Biochemist: The surface this nanobody covers is a largely greasy patch on a bacterial PTS sugar transporter subunit IIA, with strands at its center and helix and loop residues around the rim. This protein family helps pass phosphate along during sugar uptake. Here are the two chains, with residues numbered sequentially along each.
Target, PTS sugar transporter subunit IIA: CEQGNEEVAFDEDDGIEEILSPIEGLQIELSEVEDEVFASGTIGNGMAIIPSKGEVVSPVNGTITTIFPTKHAIGITSDKGVEILIHVGLNTTMLDGKYYTTHMNAGDKVKKGDRIVSFDKDKIEGEGYSIVTPIILTNTNDL
Starting nanobody: QVQLQESGGGLVQPGGSLRLSCAASGTTSSFNLMGWYRQAPGKERELVASIILNVLKDYAESVEGRFTISRDNVKNTLYLQMNSLKPEDTAMYYCRDLTDDSWGQGTQVTVSS

A model of the two together, with the target as the first chain:
């Protein structure tokens, strides 16, 4: 498959997880996020998206480990065991679920592109929150 | 099921400090999100502080700069350091493991003028 050739040079296939971008938007480096914890890589490697659309889809085939009761963050474990955190917005835990709608549940199996959570980006921004969305591989320290 | 036990509440004068503790057992999730909620009489329970992966901390505006959430992974204990307490901070404070949706029994904080 041509999609993975440039990114998999010198690595074994069983060590490589192909990840669909879970949100439409502008991809930025994690180091550019306006939150030092995310930007420093303390939580793990990854990227961030500046969303153009208020929809989160699964980046992998796997299982939803958690959809936080605050709905702003989703944990997914891929079929290959990679743990992924998708954190919609910065400081958005404090919205306590306002402006987010879940479409799936923890424990549900997912395929790449399955819709998981929708969010109202304009209202979240209207409350003064950033919608920049870090996407973090959280178990790199355990691997 | 995760068991959560809060302690450290009590009566304190305005401007005083308290440190709440929440001992957790059985918590093993790598996406561990924990938080402190409070509920004043006649009001809805509100989230005041949260922590993800032991480092990403968020606070309600009403407590920012005065409260500090932290976690000790070795002791599996969540803390809330509350400084510069005000009468409006009077509430029952609950520890929650949001990942497992587990709650403690609560600890009362009373700030009496």
């Amino acid at each position: 498959c041509e999609q993975g050739n440039e990114e998999v040079a010198f690595d074994e296939d069983d060590g490589i997880e192909e990840i669909l971008s879970p949100i439409e938007g502008l991809q930025i480096e994690l180091s550019e996020v306006e939150d030092e914890v995310f930007a420093s890589g303390t939580i793990g490697n990854g990227m961030a998206i500046i969303p153009s659309k208020g929809e989160v889809v699964s980046p992998v085939n796997g299982t939803i480990t958690t959809i936080f009761p605050t709905k702003h963050a989703i944990g997914i474990t891929s079929d290959k065991g990679v743990e992924i955190l998708i954190h919609v917005g910065l400081n958005t835990t404090m919205l306590d679920g306002k402006y987010y709608t879940t479409h799936m549940n923890a424990g549900d199996k997912v395929k790449k592109g399955d819709r998981i959570v929708s969010f109202d980006k304009d209202k979240i921004e209207g409350e003064g929150y950033s919608i920049v969305t870090p996407i973090i591989l959280t178990n790199t320290n355990d691997l | 099921q995760v068991q959560l036990q809060e302690s450290g509440g009590g009566l304190v004068q305005p401007g005083g400090s308290l440190r709440l503790s929440c001992a957790a057992s059985g918590t093993t999730s790598s996406f561990n999100l924990m938080g402190w909620y409070r509920q004043a009489p006649g009001k809805e329970r509100e989230l005041v502080a949260s922590i993800i992966l032991n480092v990403l901390k968020d606070y309600a505006e009403s407590v920012e700069g005065r409260f500090t959430i932290s976690r000790d992974n070795v002791k599996n204990t969540l803390y809330l350091q509350m400084n510069s307490l005000k009468p409006e901070d009077t509430a029952m404070y609950y520890c929650r493991d949001l990942t497992d949706d587990s709650w403690g029994q609560g600890t009362q904080v009373t700030v009496s003028s």
What holds them together at the outset?

Structural biologist: One caution first: the structures are models, and "better" or "worse" only reflects predicted interface quality, with no laboratory evidence behind either. Whether any of these designs really binds is unknown.

In the starting model, F31 in CDR1 covers the target's T65, F68, G75, E83, I84, L85 and T138. L33 and the CDR2 residue I52 also rest on F68. Further along CDR2, V55 meets V37, T42 and I43, L56 sits against V37, F38 and H87, and D58 hydrogen-bonds to T93. Framework L47 touches T93 and M94, while R96 and L98 in CDR3 lie on P69. That design is our first reference.

Biochemist: Begin with CDR2. What does the variant with L56N and Y59R do?

Structural biologist: It underperforms the reference in silico, so the reference stays. L56 had been nestled against the target's V37, F38 and H87, with Y59 grazing N91 and M94. In the variant, the model cannot place either new side chain reliably. Polar asparagine probably suits the greasy V37 and F38 less well than leucine, though the share due to Y59R is unknown.

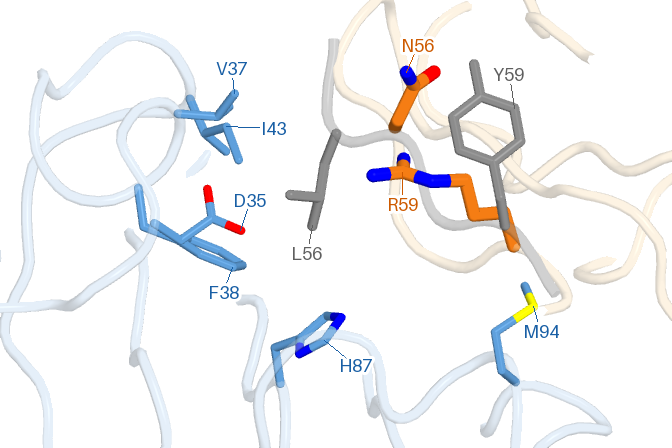
Close-up of L56N and Y59R, laid onto the earlier design's pose, with the old side chains gray, the new ones orange and target residues including V37, F38, H87 and M94 blue. The close-ups each come from a single predicted structure, whose polar contacts are dashed; the text goes by what most predictions agree on, which may be fewer bonds.

Biochemist: Next is a variant with four mutations: F31R in CDR1, plus I52D, L56M and Y59S in CDR2.

Structural biologist: Computed binding goes down, and nothing is carried forward. F31 and I52 both met F68 in the reference, and F31 also reached across the central strands. No dependable placement emerges for the variant. A likely factor is that R31 and D52 bring charge to a greasy area, but the four mutations cannot be separated.

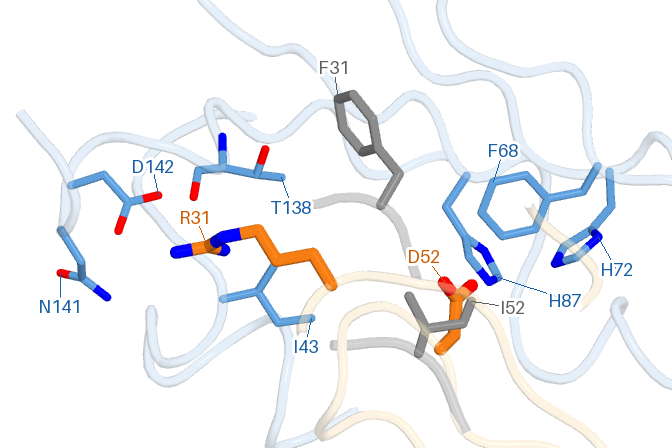
Close-up of F31R and I52D, laid onto the earlier design's pose, with target residues including F68, H87 and T138.

Biochemist: What about D58E in CDR2 together with D100E in CDR3?

Structural biologist: This variant outperforms the reference in silico and replaces it. D58 hydrogen-bonded to T93 and touched N91, T93 and M94. E58 keeps the T93 bond and the N91 contact, and adds hydrogen bonds to H87 and to the backbone of T93. Glutamate has the same charge but is longer, which may explain the extra reach. Residue 100 makes no steady target contact before or after, so its contribution is unclear.

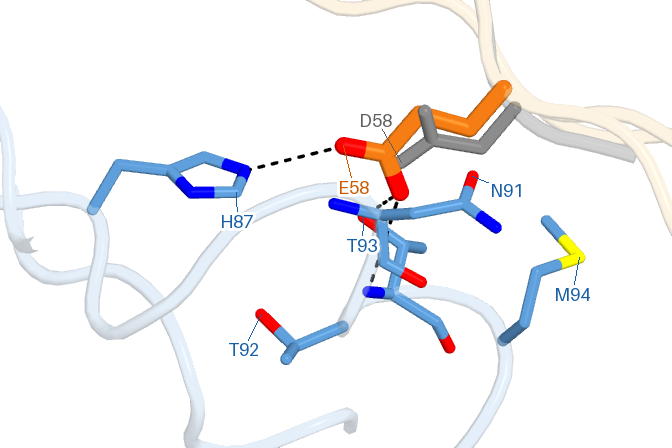
Close-up of D58E, with target residues H87, N91, T92, T93 and M94.

Biochemist: With E58 now in the reference, what happens with L56P and E58K?

Structural biologist: The variant is inferior by the score, and by a wide margin. The reference has L56 against V37, F38, I43 and H87, and E58 bonded to H87 and T93. Neither replacement gets a trustworthy position. E58K reverses the charge where those hydrogen bonds form, which may be part of the problem, but L56P changes at the same time. The reference is unchanged.

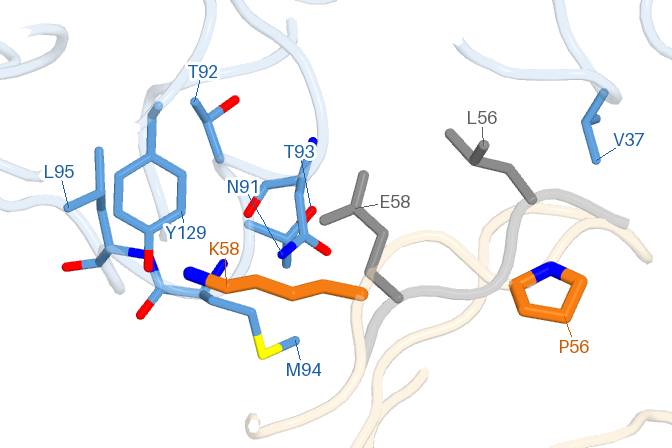
Close-up of E58K and L56P, laid onto the earlier design's pose, with target residues including V37, N91, T93 and M94.

Biochemist: And L33I in CDR1 with E58D, which puts the original aspartate back?

Structural biologist: Computed binding falls, so E58 and L33 both stay. L33 touched F68, and E58 held H87 and T93; the variant has no reliable pose to compare. The shorter aspartate may reach less well, in keeping with the earlier gain from glutamate. Still, L33I came along too, so this is not a clean test.

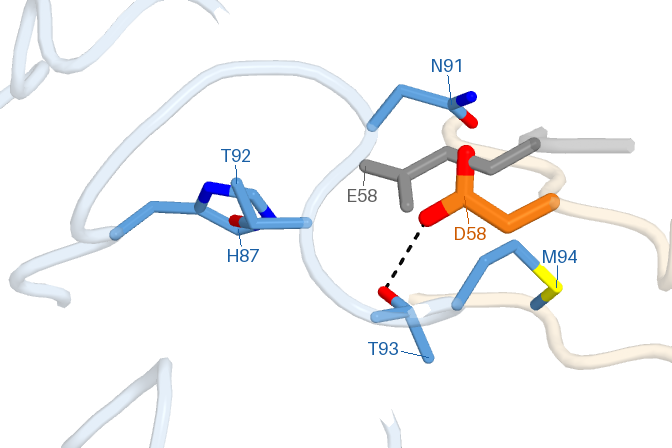
Close-up of E58D, with target residues H87, N91, T92, T93 and M94.

Biochemist: Now I52L in CDR2 and T99D in CDR3.

Structural biologist: This variant is far superior by the score and becomes the reference. Yet the mutated residues show little change: L52 still rests on F68, as I52 did, and D99 only brushes F68, where T99 brushed both T66 and F68. The new contacts come from unmutated residues: L53 meets I43, E58 meets M94, and D101 meets P69. The contacts do not show which mutation brings this about.

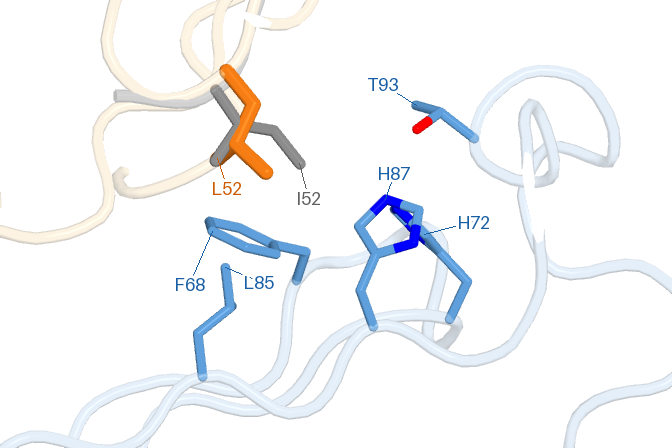
Close-up of I52L, with target residues F68, H72, L85, H87 and T93.

Biochemist: How does F31L fare alongside S50H?

Structural biologist: Much worse than the reference in silico, so neither is kept. F31 spans T65, T66, F68, G75, I84, L85 and T138, while small S50 just grazes T93 and M94. The prediction gives no firm placement for L31 or H50. Histidine's bulk may be hard to fit at position 50, but this pairing cannot tell us which mutation does the harm.

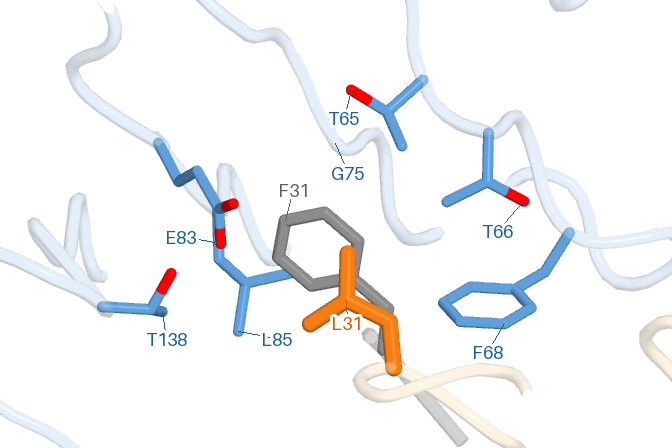
Close-up of F31L, with target residues including T65, F68, G75, L85 and T138.

Biochemist: Try larger changes: L52F and L56W in CDR2, R96G and D101F in CDR3.

Structural biologist: The variant underperforms by a large margin, and the reference holds. There, L52 meets F68, L56 meets V37, F38 and H87, and both R96 and D101 lie on P69. None of the four replacements is placed with confidence. Glycine has no side chain to cover P69, which may contribute, but blame cannot be divided among four mutations.

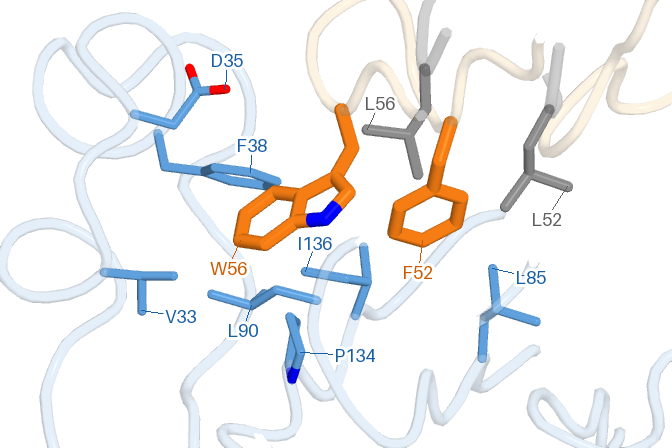
Close-up of L56W and L52F, with target residues including D35, F38, L85 and I136.

Biochemist: What of F31I with Y59F?

Structural biologist: It scores about level with the reference, which therefore remains in place. I31 keeps only the F68 contact from F31's broad footprint, and F59 brushes N91 and M94 just as Y59 did. Isoleucine is still nonpolar, which may be enough at this spot; the lost contacts alone would have suggested a poorer result.

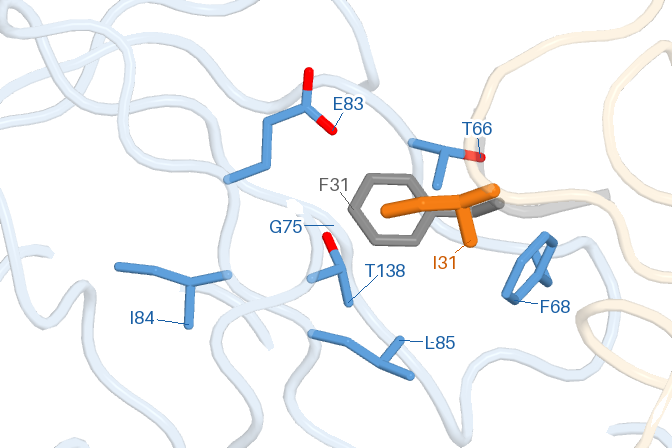
Close-up of F31I, with target residues including T66, F68, G75, L85 and T138.

Biochemist: Then F31M, S50N, L53M and L56A together?

Structural biologist: Computed binding goes down sharply, and all four are dropped. In the reference, F31 covers the central strands, L53 touches I43, and L56 sits on V37, F38 and H87. The variant yields no pose worth trusting. Alanine is much smaller than leucine and probably covers less of V37 and F38, although three other mutations accompany it.

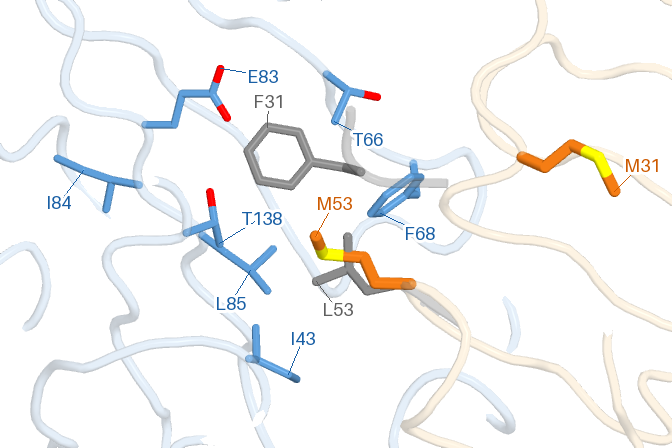
Close-up of F31M and L53M, laid onto the earlier design's pose, with target residues including I43, F68, L85 and T138.

Biochemist: What does the variant with L52V, L53P, D99I and D101P show?

Structural biologist: It is far inferior by the score, leaving the reference as it was. L52 had been on F68, L53 on I43 and D101 on P69, with D99 just reaching F68. No replacement settles convincingly. Valine is smaller than leucine and may fill the space beside F68 less well, but that is only one candidate among four.

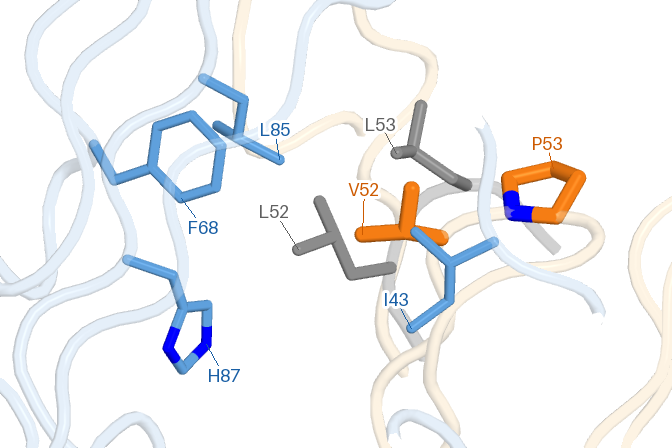
Close-up of L52V and L53P, with target residues I43, F68, L85 and H87.

Biochemist: Next, L33I, E58R, Y59R and D99S.

Structural biologist: Again a large drop in silico, and again nothing carries over. L33 touches F68 and T93, while E58 hydrogen-bonds to T93 and its backbone and lies against N91 and M94. The variant's contacts cannot be read with confidence. E58R reverses the charge at a bonding position, as E58K did, and that may hurt; the other three mutations keep the question open.

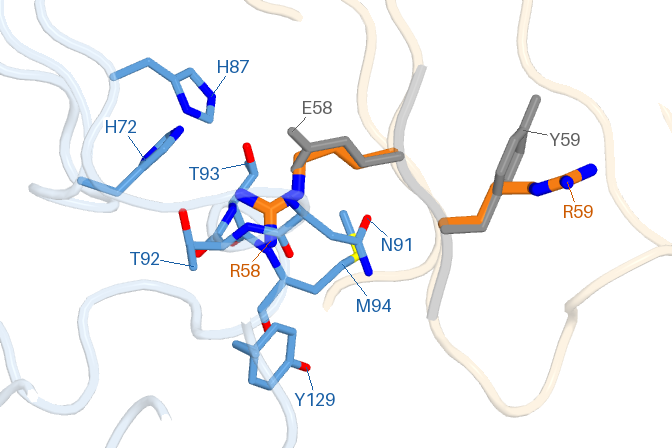
Close-up of E58R and Y59R, laid onto the earlier design's pose, with target residues including H87, N91, T93 and M94.

Biochemist: A milder pair: S50T and D101N.

Structural biologist: This variant underperforms the reference, so S50 and D101 remain. T50 actually makes firmer contact with T93 and M94 than S50 did, while N101 only skims P69, where D101 sat more closely. The weaker P69 contact may outweigh the gain at position 50, though the contacts do not settle it.

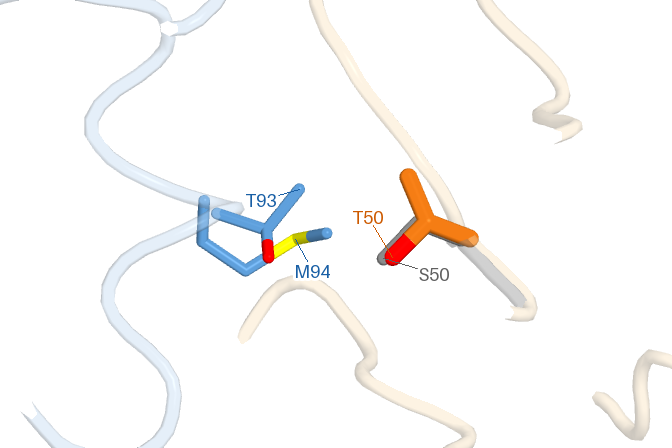
Close-up of S50T, with target residues T93 and M94.

Biochemist: In CDR3, what about R96F with D99E?

Structural biologist: The computed result is far worse, and the reference stands. R96 lay on P69, but F96 finds no steady partner. E99 brushes T66 instead of F68, and unmutated D101 loses P69 as well. Weaker cover over P69 probably contributes, and an aromatic ring at 96 does not restore it.

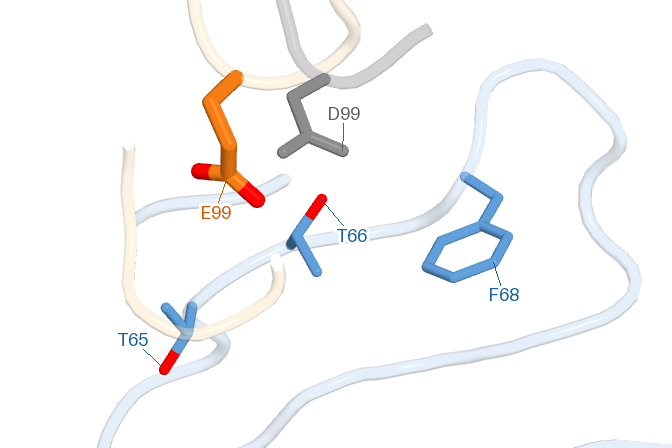
Close-up of D99E, with target residues T65, T66 and F68.

Biochemist: Now S30R and F31L in CDR1, L52F in CDR2 and D101Y in CDR3.

Structural biologist: Computed binding goes up, and all four join the reference. S30 only grazed T65 and E83; R30 forms a salt bridge with E83, hydrogen-bonds to the backbone of T138 and touches L143. L31 makes looser contact than F31 did, brushing T66, F68, G75 and L143. F52 covers L85 as well as F68, and Y101 keeps P69 while bonding to the backbone of I67. The opposite charges of R30 and E83 offer a plausible reason for the gain, but the four contributions are not isolated.

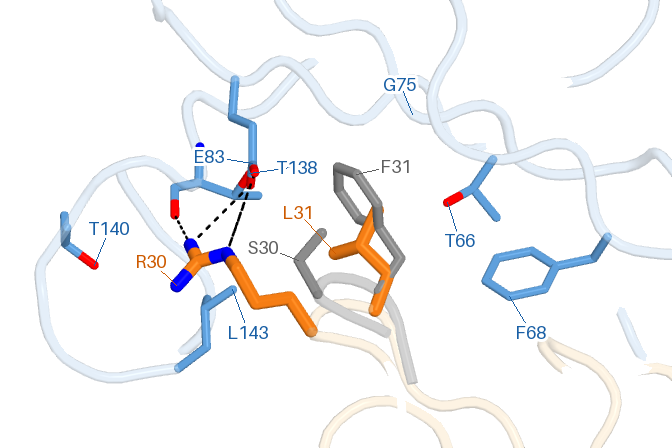
Close-up of F31L and S30R, with target residues including F68, E83, T138 and L143.

Biochemist: And V55P with Y59F, both in CDR2?

Structural biologist: The variant is inferior by a wide margin, so V55 and Y59 stay. V55 rests on V37 and T42, and Y59 lightly touches M94; neither replacement has a dependable position. Y59F was part of an even result earlier, so suspicion leans toward V55P, but the contacts do not explain why.

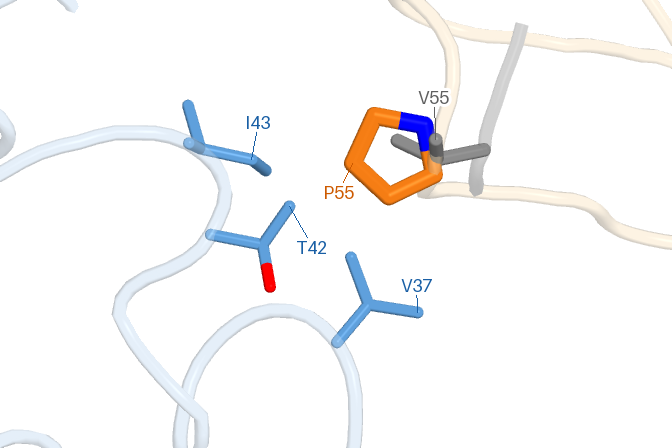
Close-up of V55P, with target residues V37, T42 and I43.

Biochemist: Which design stands at the end?

Structural biologist: The one carrying S30R, F31L, L52F, D58E, T99D, D100E and D101Y. It is far superior to the starting design by the score, and its predicted interface is confident. Unmutated Y37 also hydrogen-bonds to the target's D96 in this model.
Final nanobody: QVQLQESGGGLVQPGGSLRLSCAASGTTSRLNLMGWYRQAPGKERELVASIFLNVLKEYAESVEGRFTISRDNVKNTLYLQMNSLKPEDTAMYYCRDLDEYSWGQGTQVTVSS

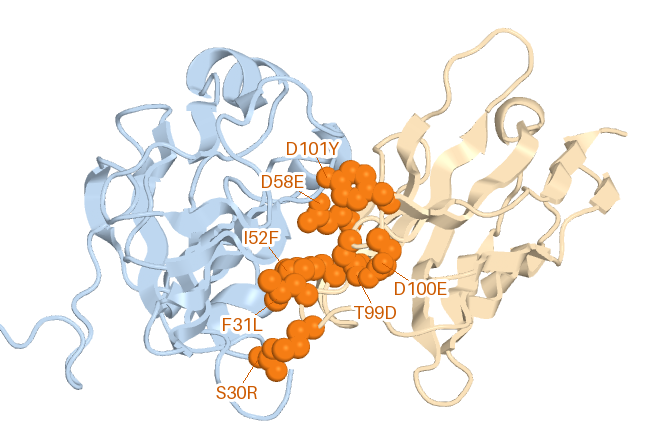
The whole final complex, with the target pale blue, the binder pale orange and the side chains that differ from the start shown as orange spheres.

Biochemist: So what does this target want from a binder?

Structural biologist: The predictions favor a greasy center with polar anchors around it. Facing F68, position 52 needs a nonpolar side chain: leucine and phenylalanine both appear in improved designs, while variants with aspartate or valine lose. Position 31 also looks best nonpolar, but it need not be aromatic. Leucine at 56 suits V37 and F38; every variant replacing it does worse, though always with other mutations present. L33, L53 and V55 are likewise best kept on present evidence.

For the anchors, the predictions favor glutamate at 58, near H87 and T93, over aspartate, lysine or arginine. Arginine at 30 suits E83, and tyrosine at 101 suits P69 and the backbone of I67, though those two arrived together. R96 is worth keeping over P69.

What to avoid is charge against F68, a positive side chain at 58, and replacing small S50, since histidine, asparagine and threonine all appear in losing variants. Most of these mutations were bundled, so single changes would be the fairest next test.